# Designing a minibinder against an Immunity 22 family protein

The target is an Immunity 22 family protein from a Planctomycetales bacterium.

Target sequence: MLINDAHIWVAHFESEDALEQYMEETYDEDNDDAPISQFAADQGQAFYDHDLVYAQFHDSPTARALVEGWGFPEESVATVVQAIVELNAPNANVCFVADKDEFDQPCSIKGNGYELWYVGQFDGCSM

Starting binder: LEEEIAEHIRKGYISPLEARLFIKFVRDKLPPGMSPEKRERIVRRAVRAKLERRRIIVEAERQ

Structure prediction before any mutation:
Amino acid sequence: MLINDAHIWVAHFESEDALEQYMEETYDEDNDDAPISQFAADQGQAFYDHDLVYAQFHDSPTARALVEGWGFPEESVATVVQAIVELNAPNANVCFVADKDEFDQPCSIKGNGYELWYVGQFDGCSM
Amino acid sequence: LEEEIAEHIRKGYISPLEARLFIKFVRDKLPPGMSPEKRERIVRRAVRAKLERRRIIVEAERQ
Repeated sequence: MLINDAHIWVAHFESEDALEQYMEETYDEDNDDAPISQFAADQGQAFYDHDLVYAQFHDSPTARALVEGWGFPEESVATVVQAIVELNAPNANVCFVADKDEFDQPCSIKGNGYELWYVGQFDGCSM
Repeated sequence: LEEEIAEHIRKGYISPLEARLFIKFVRDKLPPGMSPEKRERIVRRAVRAKLERRRIIVEAERQ
């Protein structure tokens, strides 16, 4: 319904609080080009529709645990899980899901105390 | 459309700043060779979809 095709990242964050700070939104009334969050800044853009972008923290998950629970069809889950396994994203404990139209050039990022790995764009990841 | 945005702002479904930034975001993605009529149609469709998402989400939170 809200998302039909998705960009997916996996990430390692030191804690759920670190993820919360990363995703915290600030709107600068004086500068429309100021990124609304560190996630926006890392992805090279000022804005995304936060109703179409989701992140979930897991405690010591498998690759499958990162992907299941979003409501995707099983064949889509299996496809994404395989892509994560091939990516070699050690200790990934966060999954980001965004509608395909919300990011122009999604990318992997290594920051201070965290790392994101862009997994890909997946047709059929509906939620 | 402008009246629909104003109504959603009054009802607390979306802030004026978020609405302005969303409209800018949609406009900034449109290719430069597009006719004005097509641009307007796309922007209006996107804004209405966003307003409906905000209404649904906020009303669900208020339950």

The target site consists of loops rich in aspartate and glutamate, with aromatic surfaces at Tyr27 and Phe47. The 63-residue binder meets it with helices 2 and 3. Every structure and binding effect here is computed, not measured.

Each variant makes replacements in the best design so far and is compared with it.

## Helix 2 and the loop around target Asp32

Problem: Binder Leu17 rests on target Tyr27 and Glu29, while Arg20 and Lys24 form salt bridges to target Asp32 and Asp33, respectively. What happens with phenylalanine in place of Leu17, lysine in place of Arg20 and isoleucine in place of Lys24?

Solution: Predicted affinity falls sharply. No reliable pose emerges, so explanations are tentative, but isoleucine cannot pair with an acid.

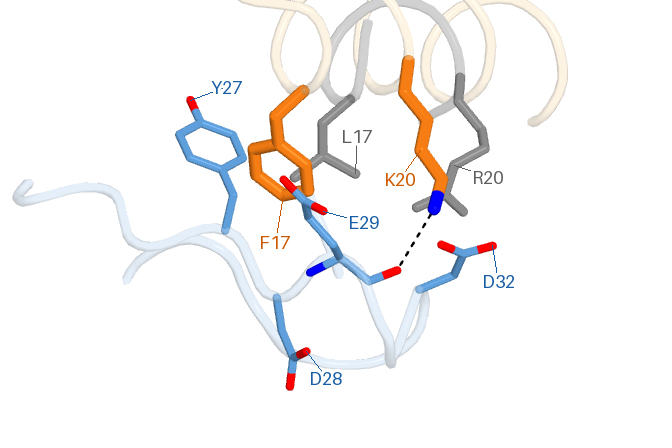
Phenylalanine in place of Leu17 and lysine in place of Arg20 near target Tyr27, Glu29 and Asp32, with old side chains gray, new ones orange and target residues blue. In every panel, a dashed line is a polar contact in that particular model; some don't hold up in repeat predictions, and the text doesn't count them.

Problem: Binder Lys29 bonds to target Asp101's backbone and pairs with target Asp104. What about aspartate in place of Lys29, plus valine in place of Lys24, the partner of target Asp33?

Solution: The predicted loss is large, and the binder cannot be placed confidently. Trading two positive charges for a negative one probably suits this acidic surface poorly.

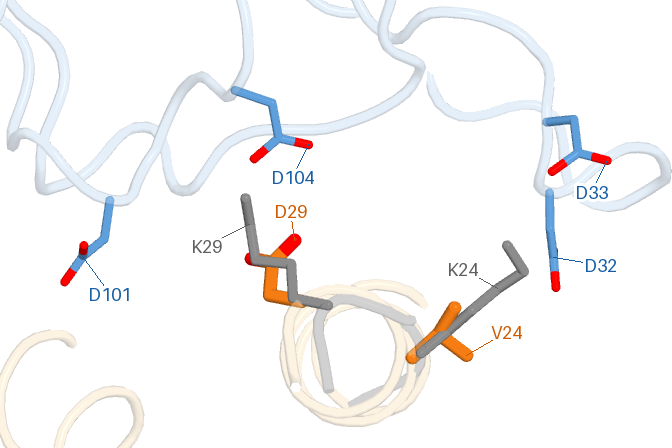
Aspartate in place of Lys29 and valine in place of Lys24, overlaid on the earlier pose near target Asp32, Asp33, Asp101 and Asp104.

Problem: Binder Leu21 lies against target Tyr27, Asp32 and Phe47; His8 and Ile56 make no lasting contact. What follows from tyrosine in place of Leu21, phenylalanine in place of His8 and valine in place of Ile56?

Solution: Computed binding goes up greatly, and all three are carried forward. Tyr21 keeps leucine's contacts, adds target Ile36 and hydrogen-bonds to the backbone of target Asp28, Asn31 and Ala34. A ring tipped with a hydroxyl plausibly suits this loop, although the two replacements outside the interface may contribute.

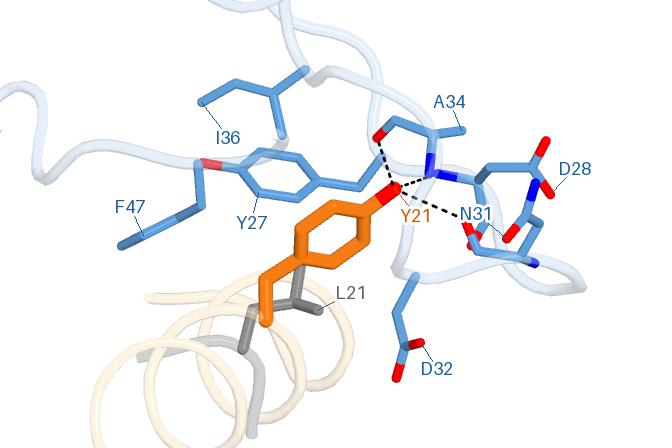
Tyrosine in place of Leu21 among target Tyr27, Asp28, Asn31, Asp32, Ala34, Ile36 and Phe47.

Problem: Binder Arg20 holds target Asp32 and the Glu29 backbone, and Phe22 touches target Phe47. How do leucine in place of Arg20 and isoleucine in place of Phe22 fare?

Solution: They are predicted to diminish binding severely. The pose shifts, and Leu20 only grazes target Asp32, while Ile22 still meets target Phe47. Losing arginine's polar bonds is a likely contributor.

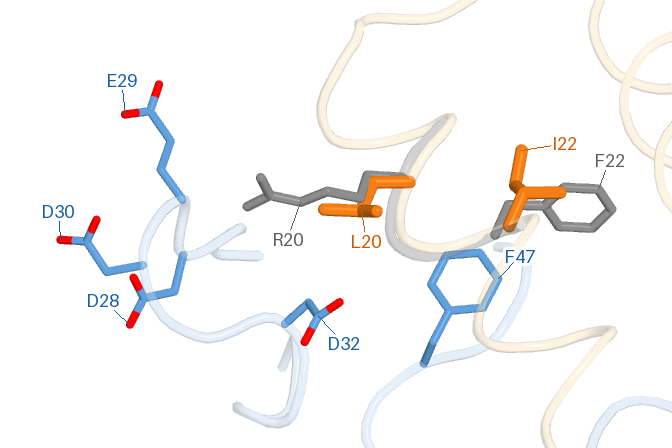
Leucine in place of Arg20 and isoleucine in place of Phe22 near target Glu29, Asp32 and Phe47.

## The edges of the interface

Problem: Binder Ser15, Ala19 and Asp28 have no persistent target partners. What comes of histidine in place of Ser15, leucine in place of Ala19 and glutamate in place of Asp28?

Solution: The variant is superior by the score and becomes the best design so far. His15 and Leu19 stay clear of the target, and Glu28 approaches the like-charged target Asp33, which explains no gain. Indirect effects may matter: binder Lys24 and Lys50 add salt bridges to target Asp32 and Asp51, respectively.

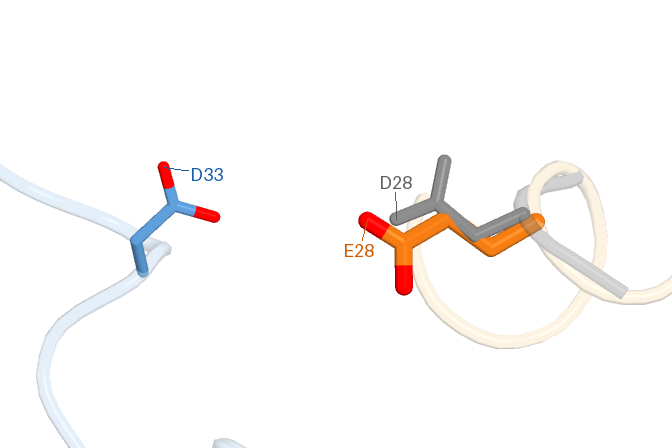
Glutamate in place of Asp28 near target Asp33.

Problem: Binder Arg54 pairs with target Asp51, Ile57 leans on it, and Lys29 bonds to target Asp101's backbone. What about tyrosine in place of both Arg54 and Ile57, with histidine in place of Lys29?

Solution: Computed binding goes down steeply. Tyr54 hydrogen-bonds to target His50 and His29 to target Asp104, while Tyr57 finds no partner. These bonds apparently cannot make up for two lost positive charges and the lost contacts with target Asp51.

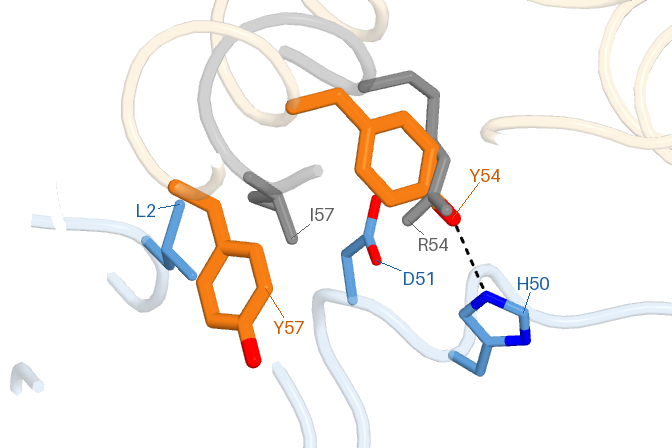
Tyrosine in place of Arg54 and Ile57 near target Leu2, His50 and Asp51.

## The surface around target Phe47 and Tyr27

Problem: Binder Phe22 and Phe25 both meet target Phe47, and Phe25 also reaches target Glu102. What do tyrosine in place of Phe22 and methionine in place of Phe25 do?

Solution: Predicted affinity falls. Both still touch target Phe47, but Met25 misses target Glu102, suggesting that a broad ring covers this patch better.

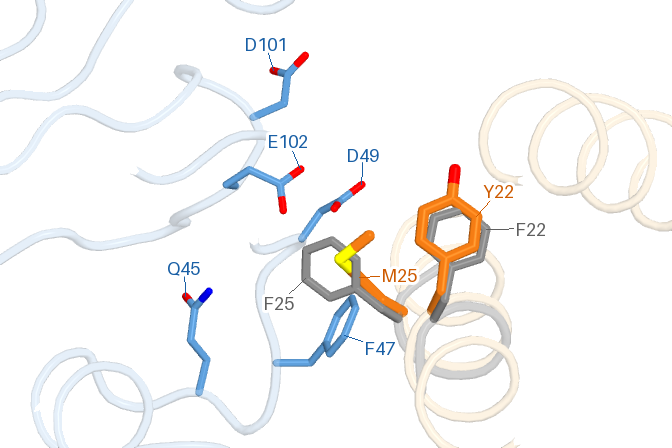
Tyrosine in place of Phe22 and methionine in place of Phe25 near target Phe47 and Glu102.

Problem: Binder Arg20 and Lys24 pair with target Asp32, Lys24 also with Asp33, and Phe25 spans target Phe47 and Glu102. What about histidine in place of Arg20, arginine in place of Lys24 and isoleucine in place of Phe25?

Solution: A large predicted loss results. Arg24 preserves both salt bridges, but His20 offers target Asp32 only a hydrogen bond, and Ile25 loses target Glu102. Those two are the likelier causes.

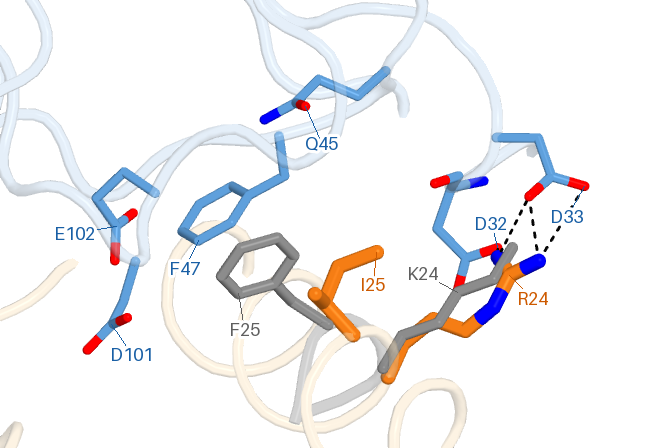
Arginine in place of Lys24 and isoleucine in place of Phe25 near target Asp32, Asp33, Phe47 and Glu102.

Problem: Binder Leu17 and Tyr21 touch target Tyr27, Tyr21 also bonds to the loop backbone, and Ile57 touches target Asp51. What happens with asparagine in place of Leu17, histidine in place of Tyr21 and arginine in place of Ile57?

Solution: Computed binding is essentially unchanged, and the variant is not kept. It adopts a different pose: Asn17 and His21 lack stable contacts, while Arg57 engages target Leu2, Leu52 and Asp99. The tie therefore says little about the original pose's needs.

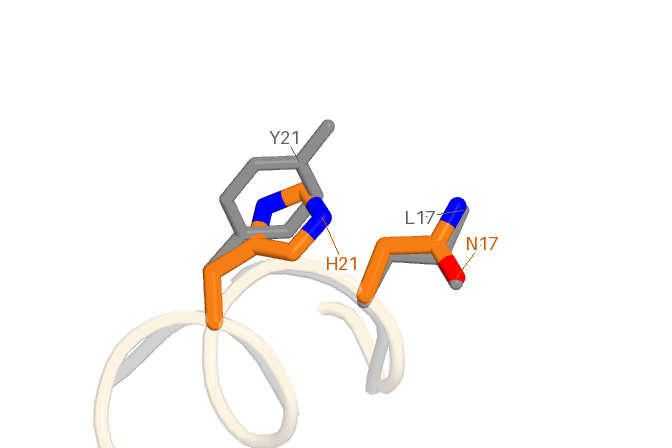
Histidine in place of Tyr21 and asparagine in place of Leu17, with the old binder overlaid on the new pose.

Problem: Binder Glu18 touches target Tyr27, bonds to target His50 and sits near target Asp49; Lys38 has no regular partner. What about asparagine in place of Glu18 and glutamate in place of Lys38?

Solution: The pair is predicted to boost binding and is carried forward. Asn18 hydrogen-bonds to target Tyr27 and lies against it and Phe47, while Glu38 remains out of contact. Relieving repulsion from target Asp49 probably helps, though neither replacement is tested alone.

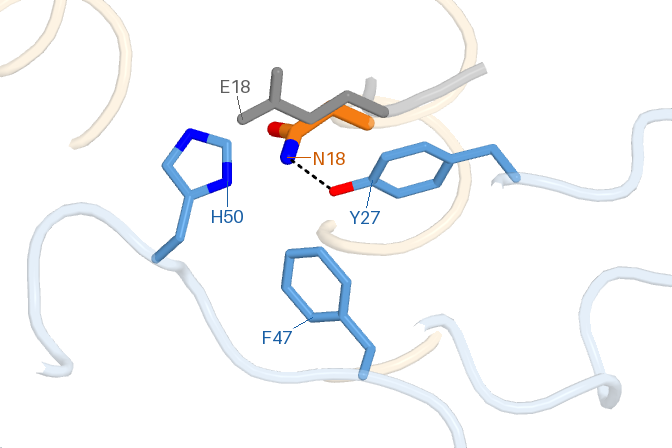
Asparagine in place of Glu18 near target Tyr27, Phe47 and His50.

Problem: Binder Leu17 covers target Tyr27 and Glu29, and Asn18 engages target Tyr27 and Phe47. How do glutamate in place of Leu17 and alanine in place of Asn18 compare?

Solution: The variant is inferior by the score. Ala18 loses the hydrogen bond and target Phe47, while Glu17 keeps leucine's contacts but brings an acid beside target Glu29. Either could be costly.

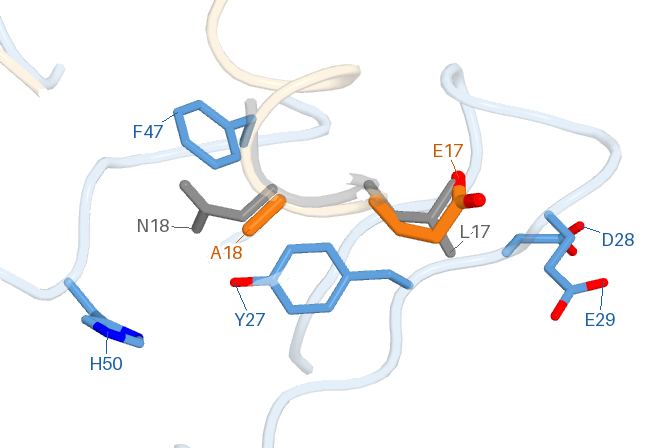
Glutamate in place of Leu17 and alanine in place of Asn18 near target Tyr27, Glu29 and Phe47.

Problem: Binder Phe22 and Phe25 rest on target Phe47, and Lys24 bridges target Asp32 and Asp33. What about aspartate in place of Phe22, with isoleucine in place of both Lys24 and Phe25?

Solution: Predicted affinity falls a long way, with no dependable pose. Removing two rings and a positive charge presumably weakens packing and charge pairing together.

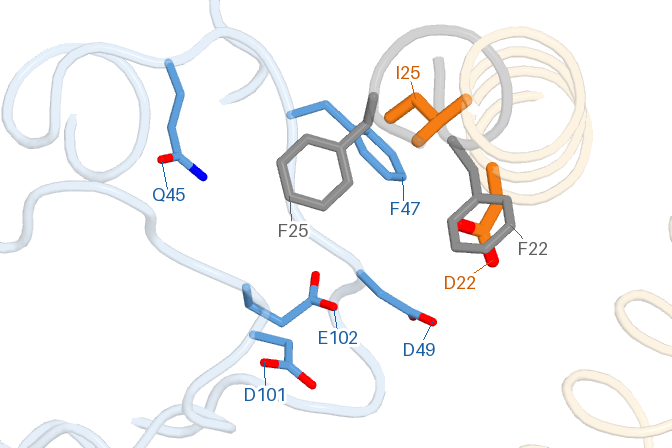
Aspartate in place of Phe22 and isoleucine in place of Phe25 near target Phe47, Asp49 and Glu102.

## Target Asp32 and its neighbors

Problem: Binder Arg20 pairs with target Asp32, Tyr21 bonds to the surrounding backbone, and Phe22 meets target Phe47. What follows from asparagine in place of Arg20, phenylalanine in place of Tyr21 and valine in place of Phe22?

Solution: Computed binding goes down drastically, and the pose is uncertain. Phe21 lacks tyrosine's hydroxyl, but the simultaneous loss of a charge and a neighboring ring prevents singling it out.

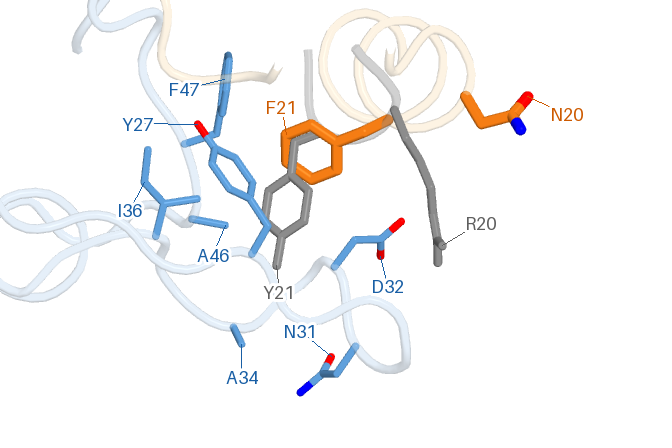
Phenylalanine in place of Tyr21 and asparagine in place of Arg20, overlaid on the earlier pose near target Tyr27, Asn31, Asp32 and Ala34.

Problem: Binder Lys24 pairs with target Asp32 and Asp33, and Ile57 touches target Asp51. What about glutamate in place of Lys24 and lysine in place of Ile57?

Solution: The result is a predicted loss. Lys57 gains a salt bridge to target Asp51, but Glu24 gives up two and faces the like-charged target Asp32, which probably outweighs that addition.

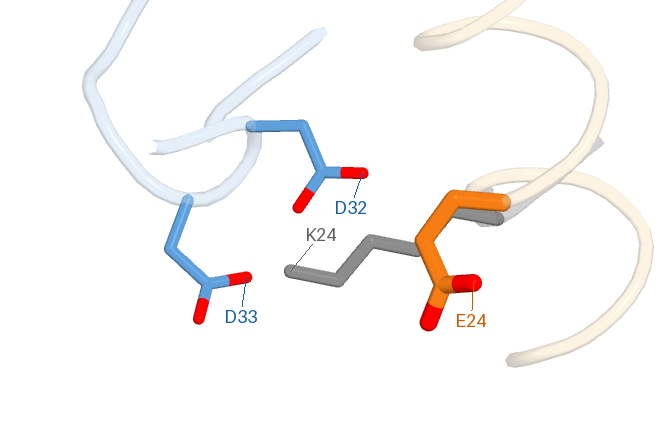
Glutamate in place of Lys24 near target Asp32 and Asp33.

Problem: Binder Asn18 bonds to target Tyr27, while Arg20 and Tyr21 hold the target's Asp32 loop. What happens with leucine in place of Asn18 and asparagine in place of both Arg20 and Tyr21?

Solution: The variant is far inferior by the score. Leu18 retains the packing without the hydrogen bond, Asn20 loses contact, and Asn21 reaches only target Phe47. The asparagines seem too short to hold the loop.

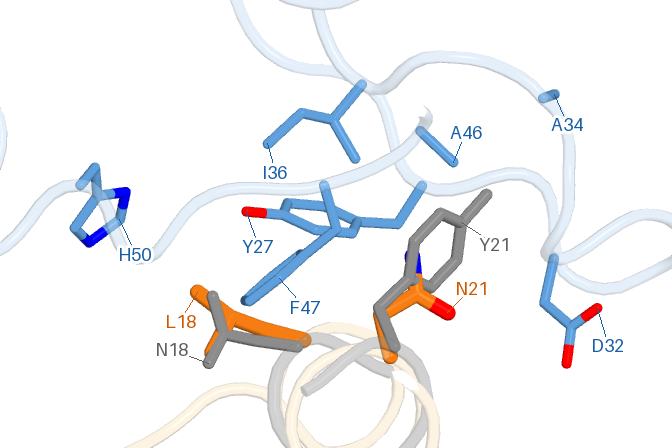
Asparagine in place of Tyr21 and leucine in place of Asn18 near target Tyr27, Asp32, Ile36 and Phe47.

Problem: Binder Asn18 and Tyr21 both touch target Tyr27 and Phe47, and Ala49 has no consistent contact. What about alanine in place of Asn18, arginine in place of Tyr21 and glutamate in place of Ala49?

Solution: These are predicted to diminish binding. Arg21 bonds to the backbone of target Asp32, Ala34 and Ala46 but misses target Ile36, and binder Arg20 loses its salt bridge. Ala18 touches only target Tyr27, and Glu49 has no partner. Arginine appears to be only a partial substitute, though Ala18 may share the blame.

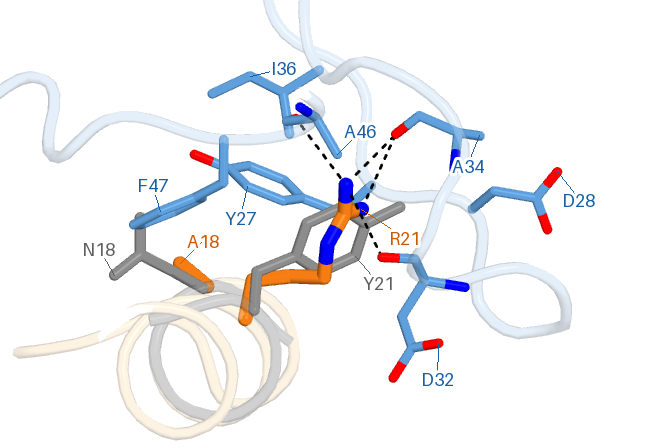
Arginine in place of Tyr21 and alanine in place of Asn18 near target Tyr27, Asp32, Ala34, Ala46 and Phe47.

## The whole interface

The best design overall combines the replacements from the three retained variants: binder Phe8, His15, Asn18, Leu19, Tyr21, Glu28, Glu38 and Val56. Its modelled interface is confident, and its predicted gain over the start is large.

Final binder: LEEEIAEFIRKGYIHPLNLRYFIKFVREKLPPGMSPEERERIVRRAVRAKLERRRVIVEAERQ

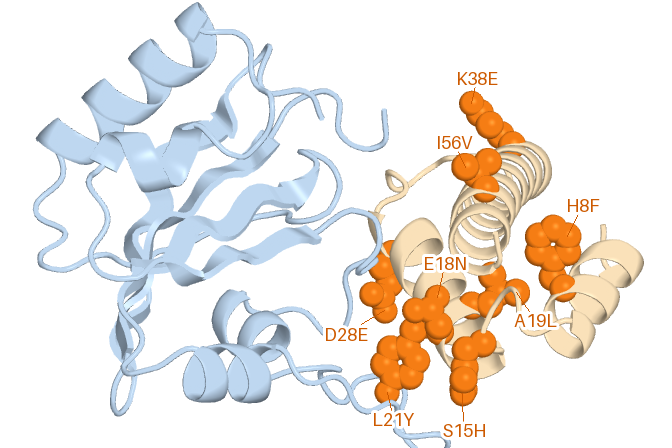
The final complex, with the target pale blue, the binder pale orange and side chains that differ from the start as orange spheres.

Because replacements always come in groups, preferences at single positions are inferences. The predictions favor a hydrophobic and aromatic center on helix 2: Leu17 on target Tyr27, Phe22 and Phe25 on target Phe47, and Tyr21 combining packing with hydrogen bonds to the loop backbone. At binder position 18, they favor neutral, polar asparagine.

Around that center, they favor long, positive side chains: Arg20 and Lys24 for target Asp32 and Asp33, Lys29 near target Asp101, and Lys50, Arg53 and Arg54 for target Asp49 and Asp51, with Ile57 packed alongside. Every variant that replaces binder Arg20 shows a large predicted loss. The predictions argue against removing these charges, putting acids at binder positions 24 or 29, and giving up the rings that cover target Phe47.